Biochemist: The target is a DUF4333 domain-containing protein from Nocardiaceae, and the binder is a 65-residue minibinder.

Target sequence: MRARPVTPSTALTGGIAEIACENAIEDQLKAPSTADFPDTNSKRISGGAFDVRGIVDSENAFGGTVRNYFGCTVAPAGYDKHRVTVNELTNN

Starting binder sequence: SNLKLEVSTDSKGRKVFIHNRNSITYPPDKTYTDEQIKEGIKQLVGYNIPEDALEEFLKQVKAAL

Co-folded model of the target and the binder:
């Protein structure tokens, strides 16, 4: 028998928060399939939430490449769920 | 200062237009309509940009491309 309890796998982590934020940013882009995220980072904040920030590069319909800074708050939203609030994105 | 786009050239020789940390890069060897350039400016600056600022930025991009 193991002497230690199994740690729940549903805890919101920085990595999970980063992916959730990136997905929410993609949903707001005009050409989401072209999105690239060269610099996403997170910082734990109160309430088990994360402040996520980064850069997204995307292409528009005429071949222009757009780089935007973004920011999200990702918070626990009950059992095995989270809520993403996009705080900063110039292109919507 | 918000009525000026910063222009730079990246390591591959492409023109990069910068506004409040955000940027847009136009591929070389293409021509762009005024409407295409305006759409890029809205993506760079914001879709709520006033028309007079949009026209000013259009002039700046056309002069640099």
């Amino acid at each position: 028998m193991r002497a230690r309890p199994v740690t729940p796998s549903t805890a919101l982590t920085g990595g999970i928060a980063e992916i959730a934020c990136e997905n929410a940013i993609e949903d707001q882009l005009k050409a989401p399939s072209t999105a690239d995220f060269p610099d996403t980072n997170s910082k734990r904040i109160s309430g088990g939430a994360f402040d996520v920030r980064g850069i997204v590069d995307s292409e528009n319909a005429f071949g222009g490449t757009v780089r935007n800074y973004f920011g999200c708050t990702v918070a626990p939203a009950g059992y095995d769920k989270h809520r993403v609030t996009v705080n900063e994105l110039t292109n919507n | 200062s918000n009525l000026k786009l910063e222009v730079s050239t990246d390591s591959k020789g492409r023109k990069v237009f910068i506004h409040n940390r955000n940027s847009i890069t136009y591929p070389p060897d293409k021509t762009y309509t005024d409407e295409q350039i305006k759409e890029g400016i809205k993506q760079l600056v914001g879709y709520n940009i006033p028309e007079d600022a949009l026209e000013e930025f259009l002039k700046q991009v056309k002069a640099a491309l």

Every structure and every binding effect discussed here is a computed prediction, not a measurement. The first variant combines P27S, Q36A and L44E. In the parent sequence, binder Pro27, in a loop, packs against target Gly63; Gln36, on the first helix, lies against target Phe62; and Leu44, on the same helix, only grazes target Thr90. What happens?

Structural biologist: The variant is a much poorer predicted binder, so the parent sequence stays as it is. The model no longer settles on a reliable placement, and no new contacts can be read. Glutamate does put a charge where a nonpolar side chain was, but with three substitutions together, none can be singled out.

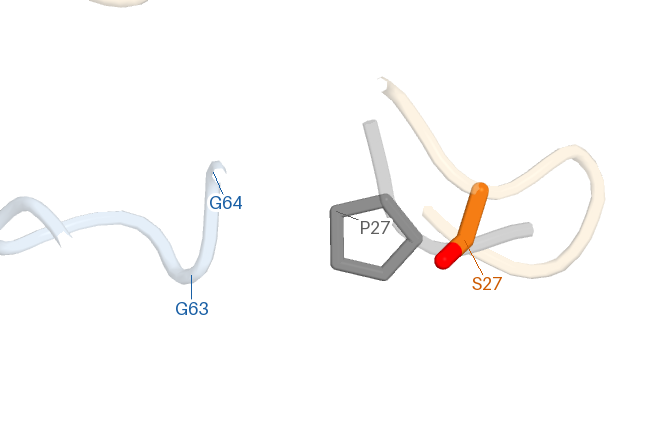
P27S laid onto the earlier design's pose, with the old side chain in gray, the new one in orange and target residues Gly63 and Gly64 in blue. Here and below, any dashes link polar atoms that lie close in one sampled model; the text follows the consensus of the predictions, so the two can differ.

Biochemist: Next come I24V and K42R. Binder Ile24 sits on the third strand and packs on target Val66. Lys42, on the first helix, has no steady contact with the target.

Structural biologist: Computed binding goes up by a large margin, and both substitutions join the parent sequence. Val24 still packs on target Val66, while Arg42 lightly touches target Thr90. Elsewhere, binder Asn22 gains a hydrogen bond to target Asn68, and the backbone of binder Gln43 gains another to the same residue. Valine keeps the nonpolar character of isoleucine in a smaller side chain, which probably suits Val66, but the pair can't be separated.

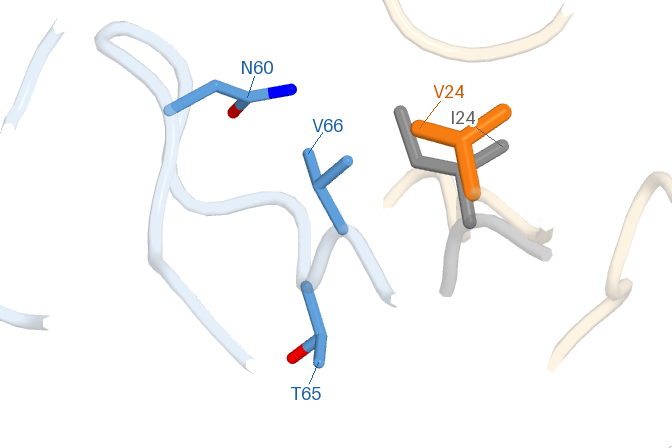
I24V beside target residues Asn60, Thr65 and Val66.

Biochemist: Now a single substitution, Y26F. Binder Tyr26 is on the third strand, with its ring against target Phe62. Does it need its hydroxyl?

Structural biologist: Predicted affinity increases without it, a plain gain, and Phe26 is carried forward. The new ring still packs on target Phe62. The likely reason is that phenylalanine keeps the aromatic surface and drops a polar group facing a nonpolar neighbor.

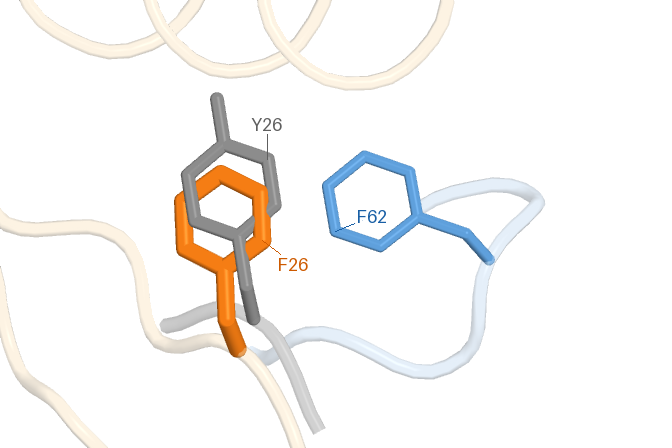
Y26F beside target Phe62.

Biochemist: R21K and S23D are tried together. Binder Arg21, in the loop before the third strand, packs on target Tyr69 and forms a salt bridge with target Glu88. Ser23, on the strand, pairs backbone to backbone with target Arg67.

Structural biologist: This is a far poorer predicted binder, and the parent sequence is kept. The modelled complex loses its dependable placement, so the fate of those contacts is unknown. Lysine retains the positive charge, so loss of charge at position 21 can't be the explanation; beyond that, the two effects stay tangled.

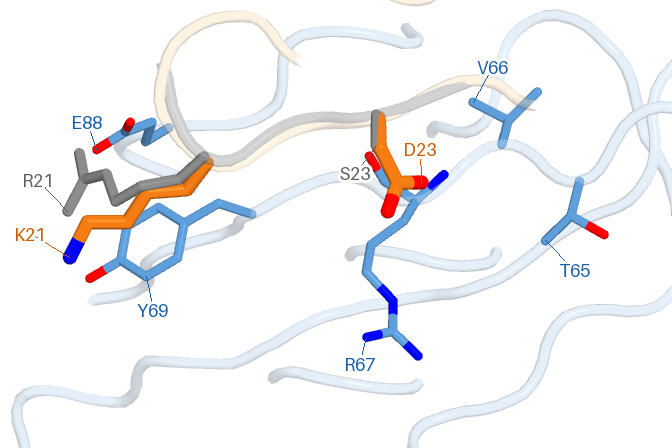
S23D and R21K laid onto the earlier design's pose, near target residues Thr65, Val66, Arg67, Tyr69 and Glu88.

Biochemist: Then R21Q tests that loop position alone. The arginine has the same two partners, target Tyr69 and Glu88.

Structural biologist: Computed binding goes down, plainly though not drastically, and Arg21 stays. Gln21 still packs on target Tyr69, but the salt bridge to Glu88 is gone. Glutamine is uncharged, so losing that charge pairing is the probable cost.

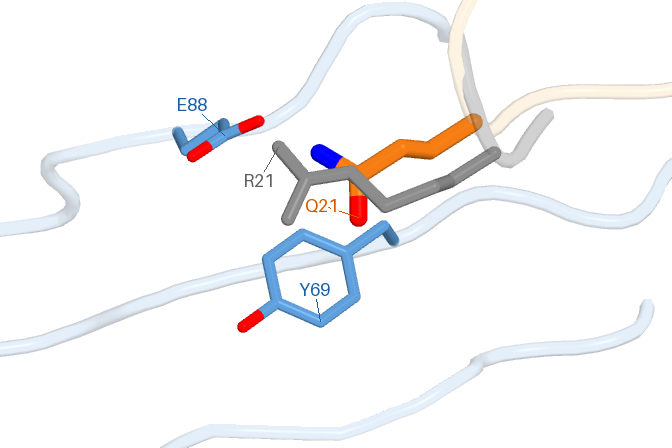
R21Q beside target residues Tyr69 and Glu88.

Biochemist: V24Q is also a lone substitution. In the current parent sequence, binder Val24 makes only light contact with target Asn60, Thr65 and Val66.

Structural biologist: Predicted affinity decreases sharply, so valine remains. The model offers no trustworthy pose from which to read glutamine's contacts. A larger, polar side chain probably fits poorly beside Val66, even though the valine's own contacts look modest.

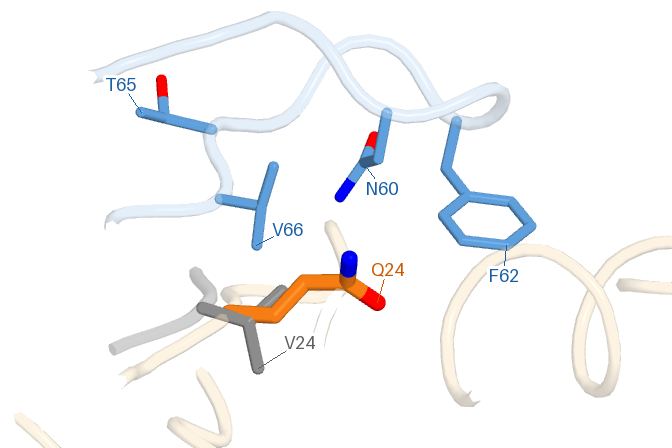
V24Q near target residues Asn60, Phe62, Thr65 and Val66.

Biochemist: The following variant carries T25N and Q43T. Binder Thr25, on the third strand, pairs through its backbone with target Thr65, and its side chain also hydrogen-bonds to that residue's backbone. Gln43, on the first helix, hydrogen-bonds to target Asn60, packs on Val66 and Asn91, and uses its backbone to reach Asn68.

Structural biologist: It proves a much poorer predicted binder and is set aside. Asn25 keeps both hydrogen bonds and adds packing on target Thr65. Thr43 keeps the packing and the backbone bond but loses the hydrogen bond to Asn60. Threonine's shorter side chain may no longer reach, though the paired substitution at 25 leaves that unproven.

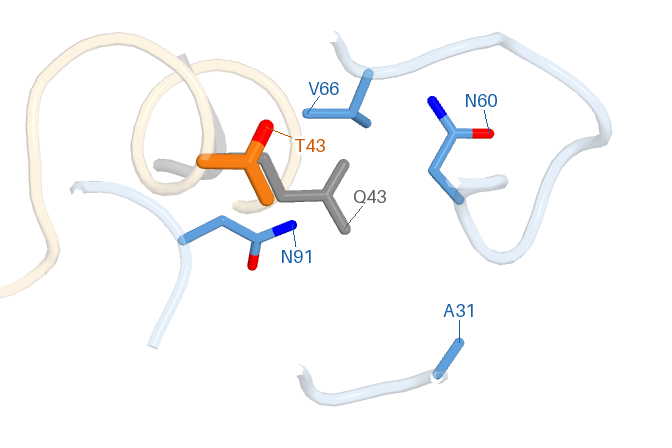
Q43T beside target residues Ala31, Asn60, Val66 and Asn91.

Biochemist: K30T, Q36E and F57L come as a set. The side chain of binder Lys30, in a loop, hydrogen-bonds to the backbone of target Phe62; Gln36 packs on that same phenylalanine; and Phe57, on the second helix, has no steady target contact.

Structural biologist: Computed binding falls a long way, and all three are dropped. Thr30 makes no steady contact, Glu36 still packs on target Phe62, and Leu57 remains away from the target. Binder Val24 gains packing on target Val66, while Thr25 loses its side-chain hydrogen bond to the backbone of Thr65. Threonine is shorter than lysine, which may explain the lost contact at 30, but not how much each substitution costs.

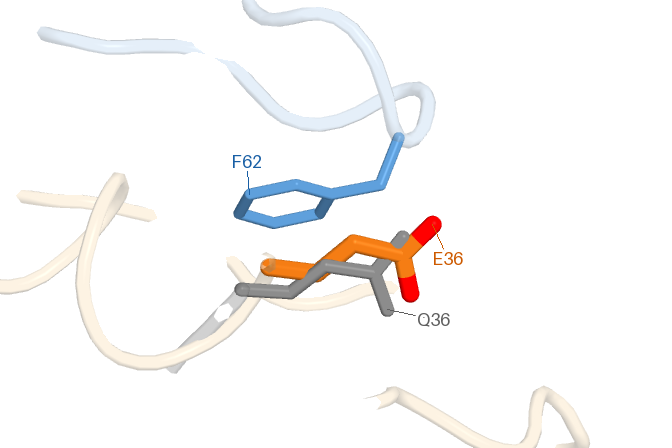
Q36E beside target Phe62.

Biochemist: What about Q43L with V45I? Binder Gln43 has the contacts already described, including the hydrogen bond to target Asn60. Val45, near it on the first helix, just brushes target Thr90.

Structural biologist: Here too the variant is a far poorer predicted binder, and the parent sequence stands. Leu43 packs on target Asn60 and Val66 and keeps the backbone bond to Asn68, but the side-chain hydrogen bond is gone, as is the packing on Asn91. Ile45 still only brushes Thr90. Binder Asn22 loses its bond to target Asn68, Thr25 its side-chain bond to Thr65, and Pro27 its packing on Gly63. Leucine can't hydrogen-bond through its side chain, a likely part of the loss.

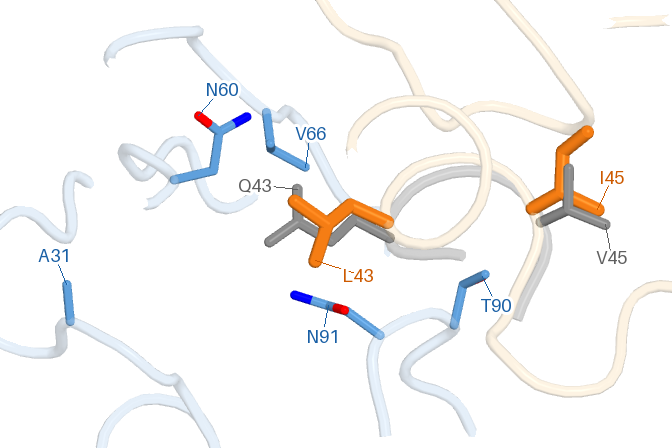
Q43L and V45I near target residues Ala31, Asn60, Val66, Thr90 and Asn91.

Biochemist: Another set is P27L, R42V and Q43E. Binder Pro27 packs on target Gly63 and Gly64, Arg42 touches Thr90 lightly, and Gln43 keeps its links to Asn60, Val66, Asn68 and Asn91.

Structural biologist: Predicted affinity drops steeply, so none is adopted. The placement is too uncertain to say what replaces those contacts. The set changes size at 27 and charge at both 42 and 43, and nothing here separates them.

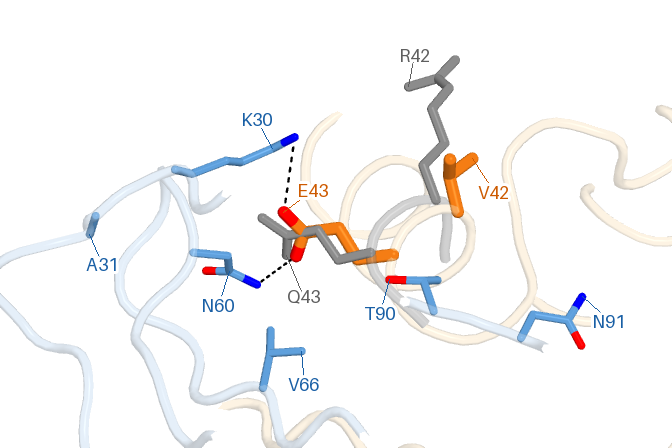
Q43E and R42V near target residues Lys30, Ala31, Asn60, Val66, Thr90 and Asn91.

Biochemist: Larger rings appear in F26W and Q43Y, alongside K30I. Binder Phe26 packs on target Phe62, Lys30 hydrogen-bonds to that residue's backbone, and Gln43 has its usual contacts.

Structural biologist: The result is a much poorer predicted binder, and the parent sequence is unchanged. Again the model gives no pose worth interpreting. Extra bulk at 26 and 43 may be hard to fit, and isoleucine can't replace lysine's side-chain hydrogen bond, but these remain possibilities within a triple change.

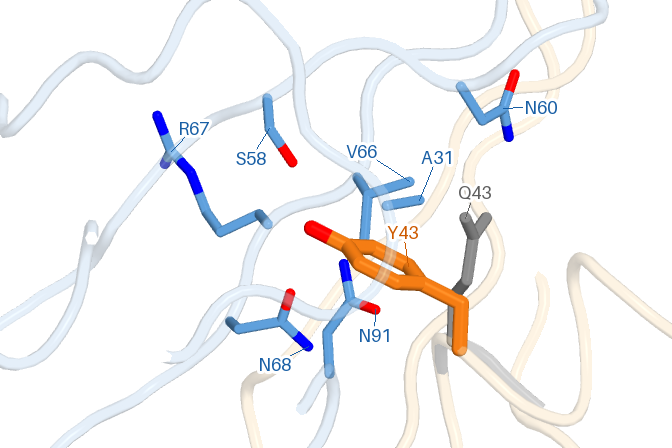
Q43Y laid onto the earlier design's pose, near target residues Ala31, Ser58, Asn60, Val66, Arg67, Asn68 and Asn91.

Biochemist: V24F and T25E alter neighbors on the third strand. Binder Val24 lightly touches target Asn60, Thr65 and Val66; Thr25 makes its backbone pairing and side-chain hydrogen bond with Thr65.

Structural biologist: Computed binding goes down heavily, and both are rejected, although the new side chains touch more of the target. Phe24 packs on target Asn60, Phe62 and Val66. Glu25 keeps the bonds to Thr65, packs on Gly64 and Thr65, and adds a backbone hydrogen bond to Asn60. Meanwhile, binder Asn22 loses Asn68, Gln43 loses its hydrogen bond to Asn60, and Pro27 exchanges Gly63 for Phe62. The bulkier side chains may gain their contacts at the expense of neighboring ones.

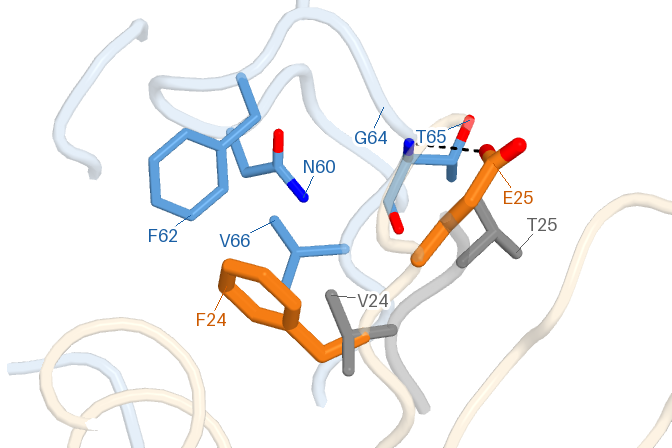
T25E and V24F beside target residues Asn60, Phe62, Gly64, Thr65 and Val66.

Biochemist: R21A returns to the loop arginine that packs on target Tyr69 and pairs with Glu88.

Structural biologist: Predicted affinity decreases by a large amount, and arginine is retained. No reliable pose emerges. Alanine has neither the charge nor the length of arginine, so both partners are probably lost, whereas glutamine could still pack on Tyr69.

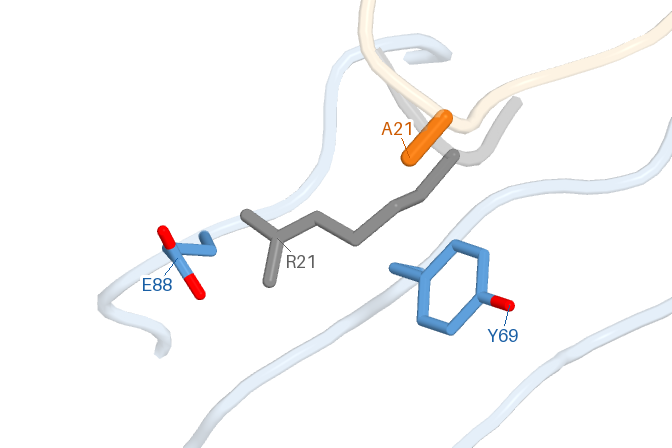
R21A near target residues Tyr69 and Glu88.

Biochemist: N20G, K30Q and Y47F are combined next. Binder Asn20, in a loop, has no steady target contact. Lys30 hydrogen-bonds to the backbone of target Phe62, and Tyr47, in the loop after the first helix, packs on the target's own Lys30.

Structural biologist: This one is a better predicted binder, by a plain margin, and all three enter the parent sequence. Gly20 still makes no steady contact, Gln30 preserves the hydrogen bond to Phe62, and Phe47 packs on target Lys30 and also Asn91. Binder Val24 now packs more firmly on Val66, and Thr25 packs on Thr65 while losing its side-chain hydrogen bond there. Glutamine can still hydrogen-bond without lysine's charge, which fits the preserved contact, but the gain belongs to the set.

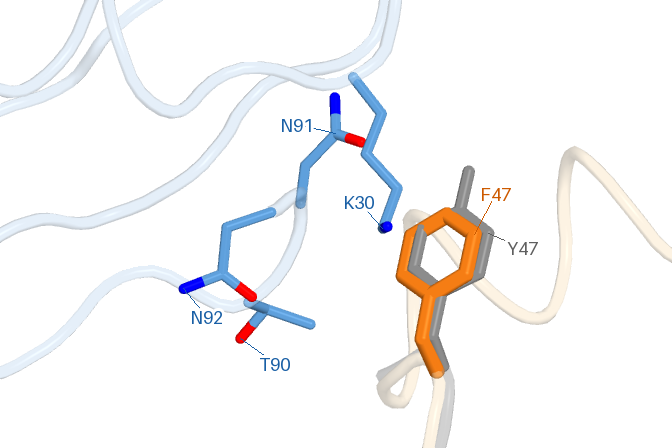
Y47F beside target residues Lys30, Thr90, Asn91 and Asn92.

Biochemist: From that updated parent sequence, R21G and P27N are tried. Binder Arg21 packs on target Tyr69, and Pro27 packs on Phe62, Gly63 and Gly64.

Structural biologist: The pair makes a far poorer predicted binder and goes no further. The pose can't be trusted, so any replacement contacts are unknown. Glycine has no side chain to cover Tyr69, a plausible contribution, but P27N may matter as well.

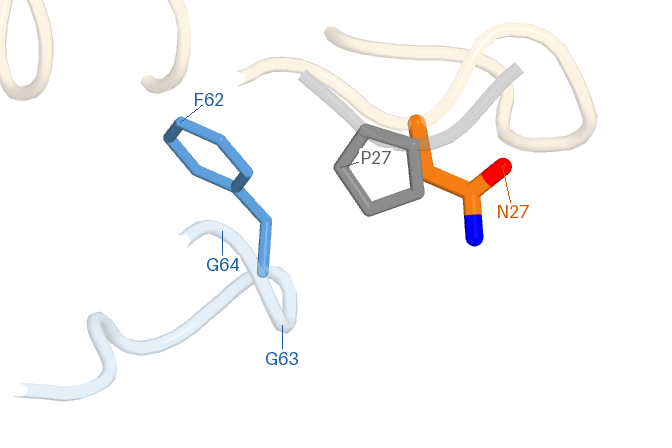
P27N laid onto the earlier design's pose, near target residues Phe62, Gly63 and Gly64.

Biochemist: F17V, D29K and F57L all lie away from the interface. Binder Phe17 is on the second strand, Asp29 in a loop and Phe57 on the second helix, and none has a steady target contact.

Structural biologist: Even so, computed binding drops severely, and the parent sequence holds. The new residues make no steady contacts either, yet binder Asn22 loses its hydrogen bond to target Asn68 and Gln30 loses its bond to the Phe62 backbone. Direct contacts don't explain the result; smaller side chains at 17 and 57 might weaken the binder's own support.

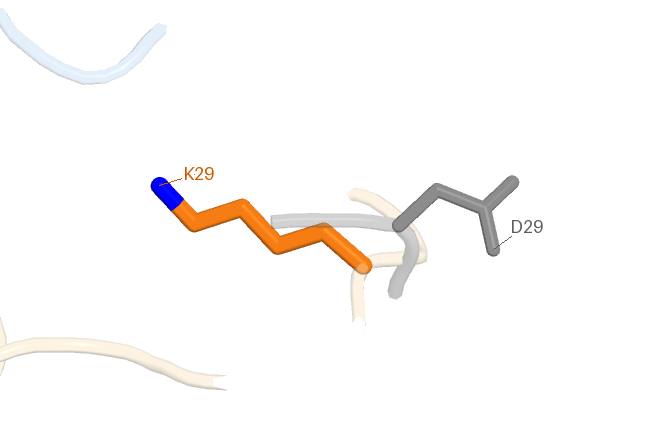
D29K, with no target residue close enough to be drawn.

Biochemist: R14G and S23W are next. Binder Arg14, on the second strand, barely meets target Thr65, while Ser23 pairs backbone to backbone with target Arg67.

Structural biologist: It is a much poorer predicted binder, and both changes are discarded. No dependable arrangement is left to inspect. Tryptophan is far larger than serine and may crowd the strand pairing, though R14G could also contribute.

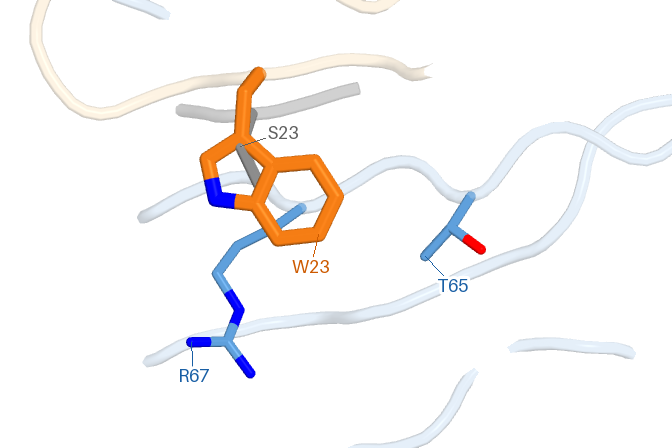
S23W near target residues Thr65 and Arg67.

Biochemist: And R42I, by itself? Binder Arg42 has only slight contact with target Thr90.

Structural biologist: Predicted affinity falls dramatically, so arginine stays. Ile42 has no steady target contact. Losing the positive charge may matter, but so slight a contact doesn't account for so large a drop.

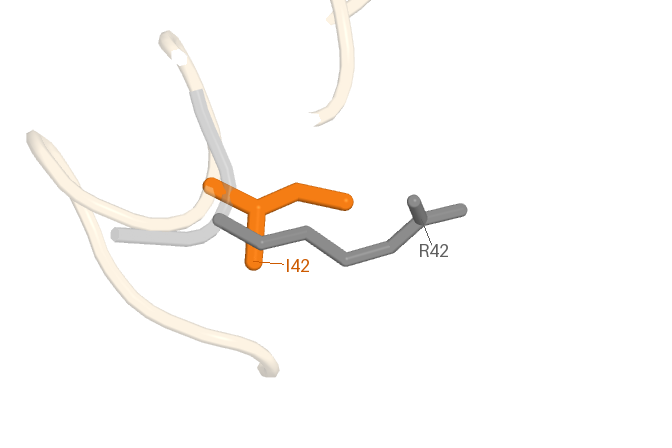
R42I, with no target residue close enough to be drawn.

Biochemist: Which sequence is the best overall, then?

Structural biologist: It is the parent sequence as it now stands, with N20G, I24V, Y26F, K30Q, K42R and Y47F. It is a far better predicted binder than the starting design.

Final binder sequence: SNLKLEVSTDSKGRKVFIHGRNSVTFPPDQTYTDEQIKEGIRQLVGFNIPEDALEEFLKQVKAAL

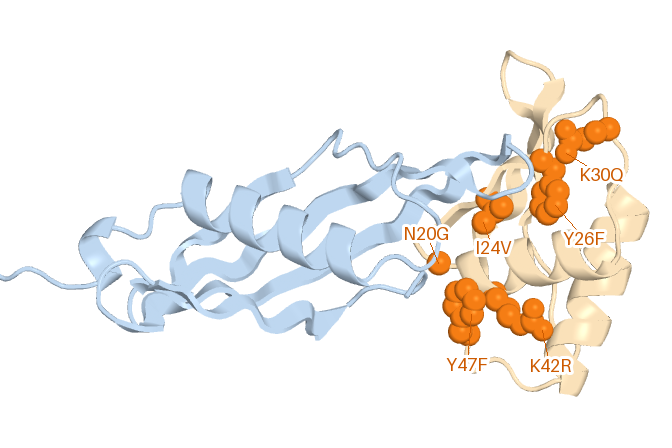
The whole final complex, with the target in pale blue, the binder in pale orange and the side chains that differ from the start as orange spheres.

Biochemist: What does this target want from a binder?

Structural biologist: The predictions favor a third strand that pairs with target Thr65 and Arg67 through the backbones of binder Thr25 and Ser23. Position 24 favors a small nonpolar side chain against Val66: glutamine alone is strongly disfavored, and phenylalanine fails alongside T25E. Position 26 favors a phenylalanine ring against Phe62, with no hydroxyl.

Arginine is favored at 21, where it covers Tyr69. Glutamine costs less than alanine, and lysine is tested only with S23D. The early salt bridge to Glu88 isn't among the final contacts, so the packing may matter too. At 42, arginine is clearly preferred to isoleucine, for reasons the contacts leave open.

Other preferences are less certain because the substitutions came in groups. Gln43 links Asn60, Val66, Asn68 and Asn91, and every variant replacing it does much worse. The same holds for Pro27 beside Phe62 and the glycines. Gln30 keeps a useful hydrogen bond to the Phe62 backbone, and Phe47 suits Lys30 and Asn91, but their individual value is untested.

What the predictions advise against is polarity or bulk at 24, loss of the arginines at 21 and 42, and casual changes to the strand. They also suggest caution with Phe17 and Phe57, which don't touch the target. More contacts alone are no guarantee: the V24F and T25E pair adds several and still has much weaker predicted binding.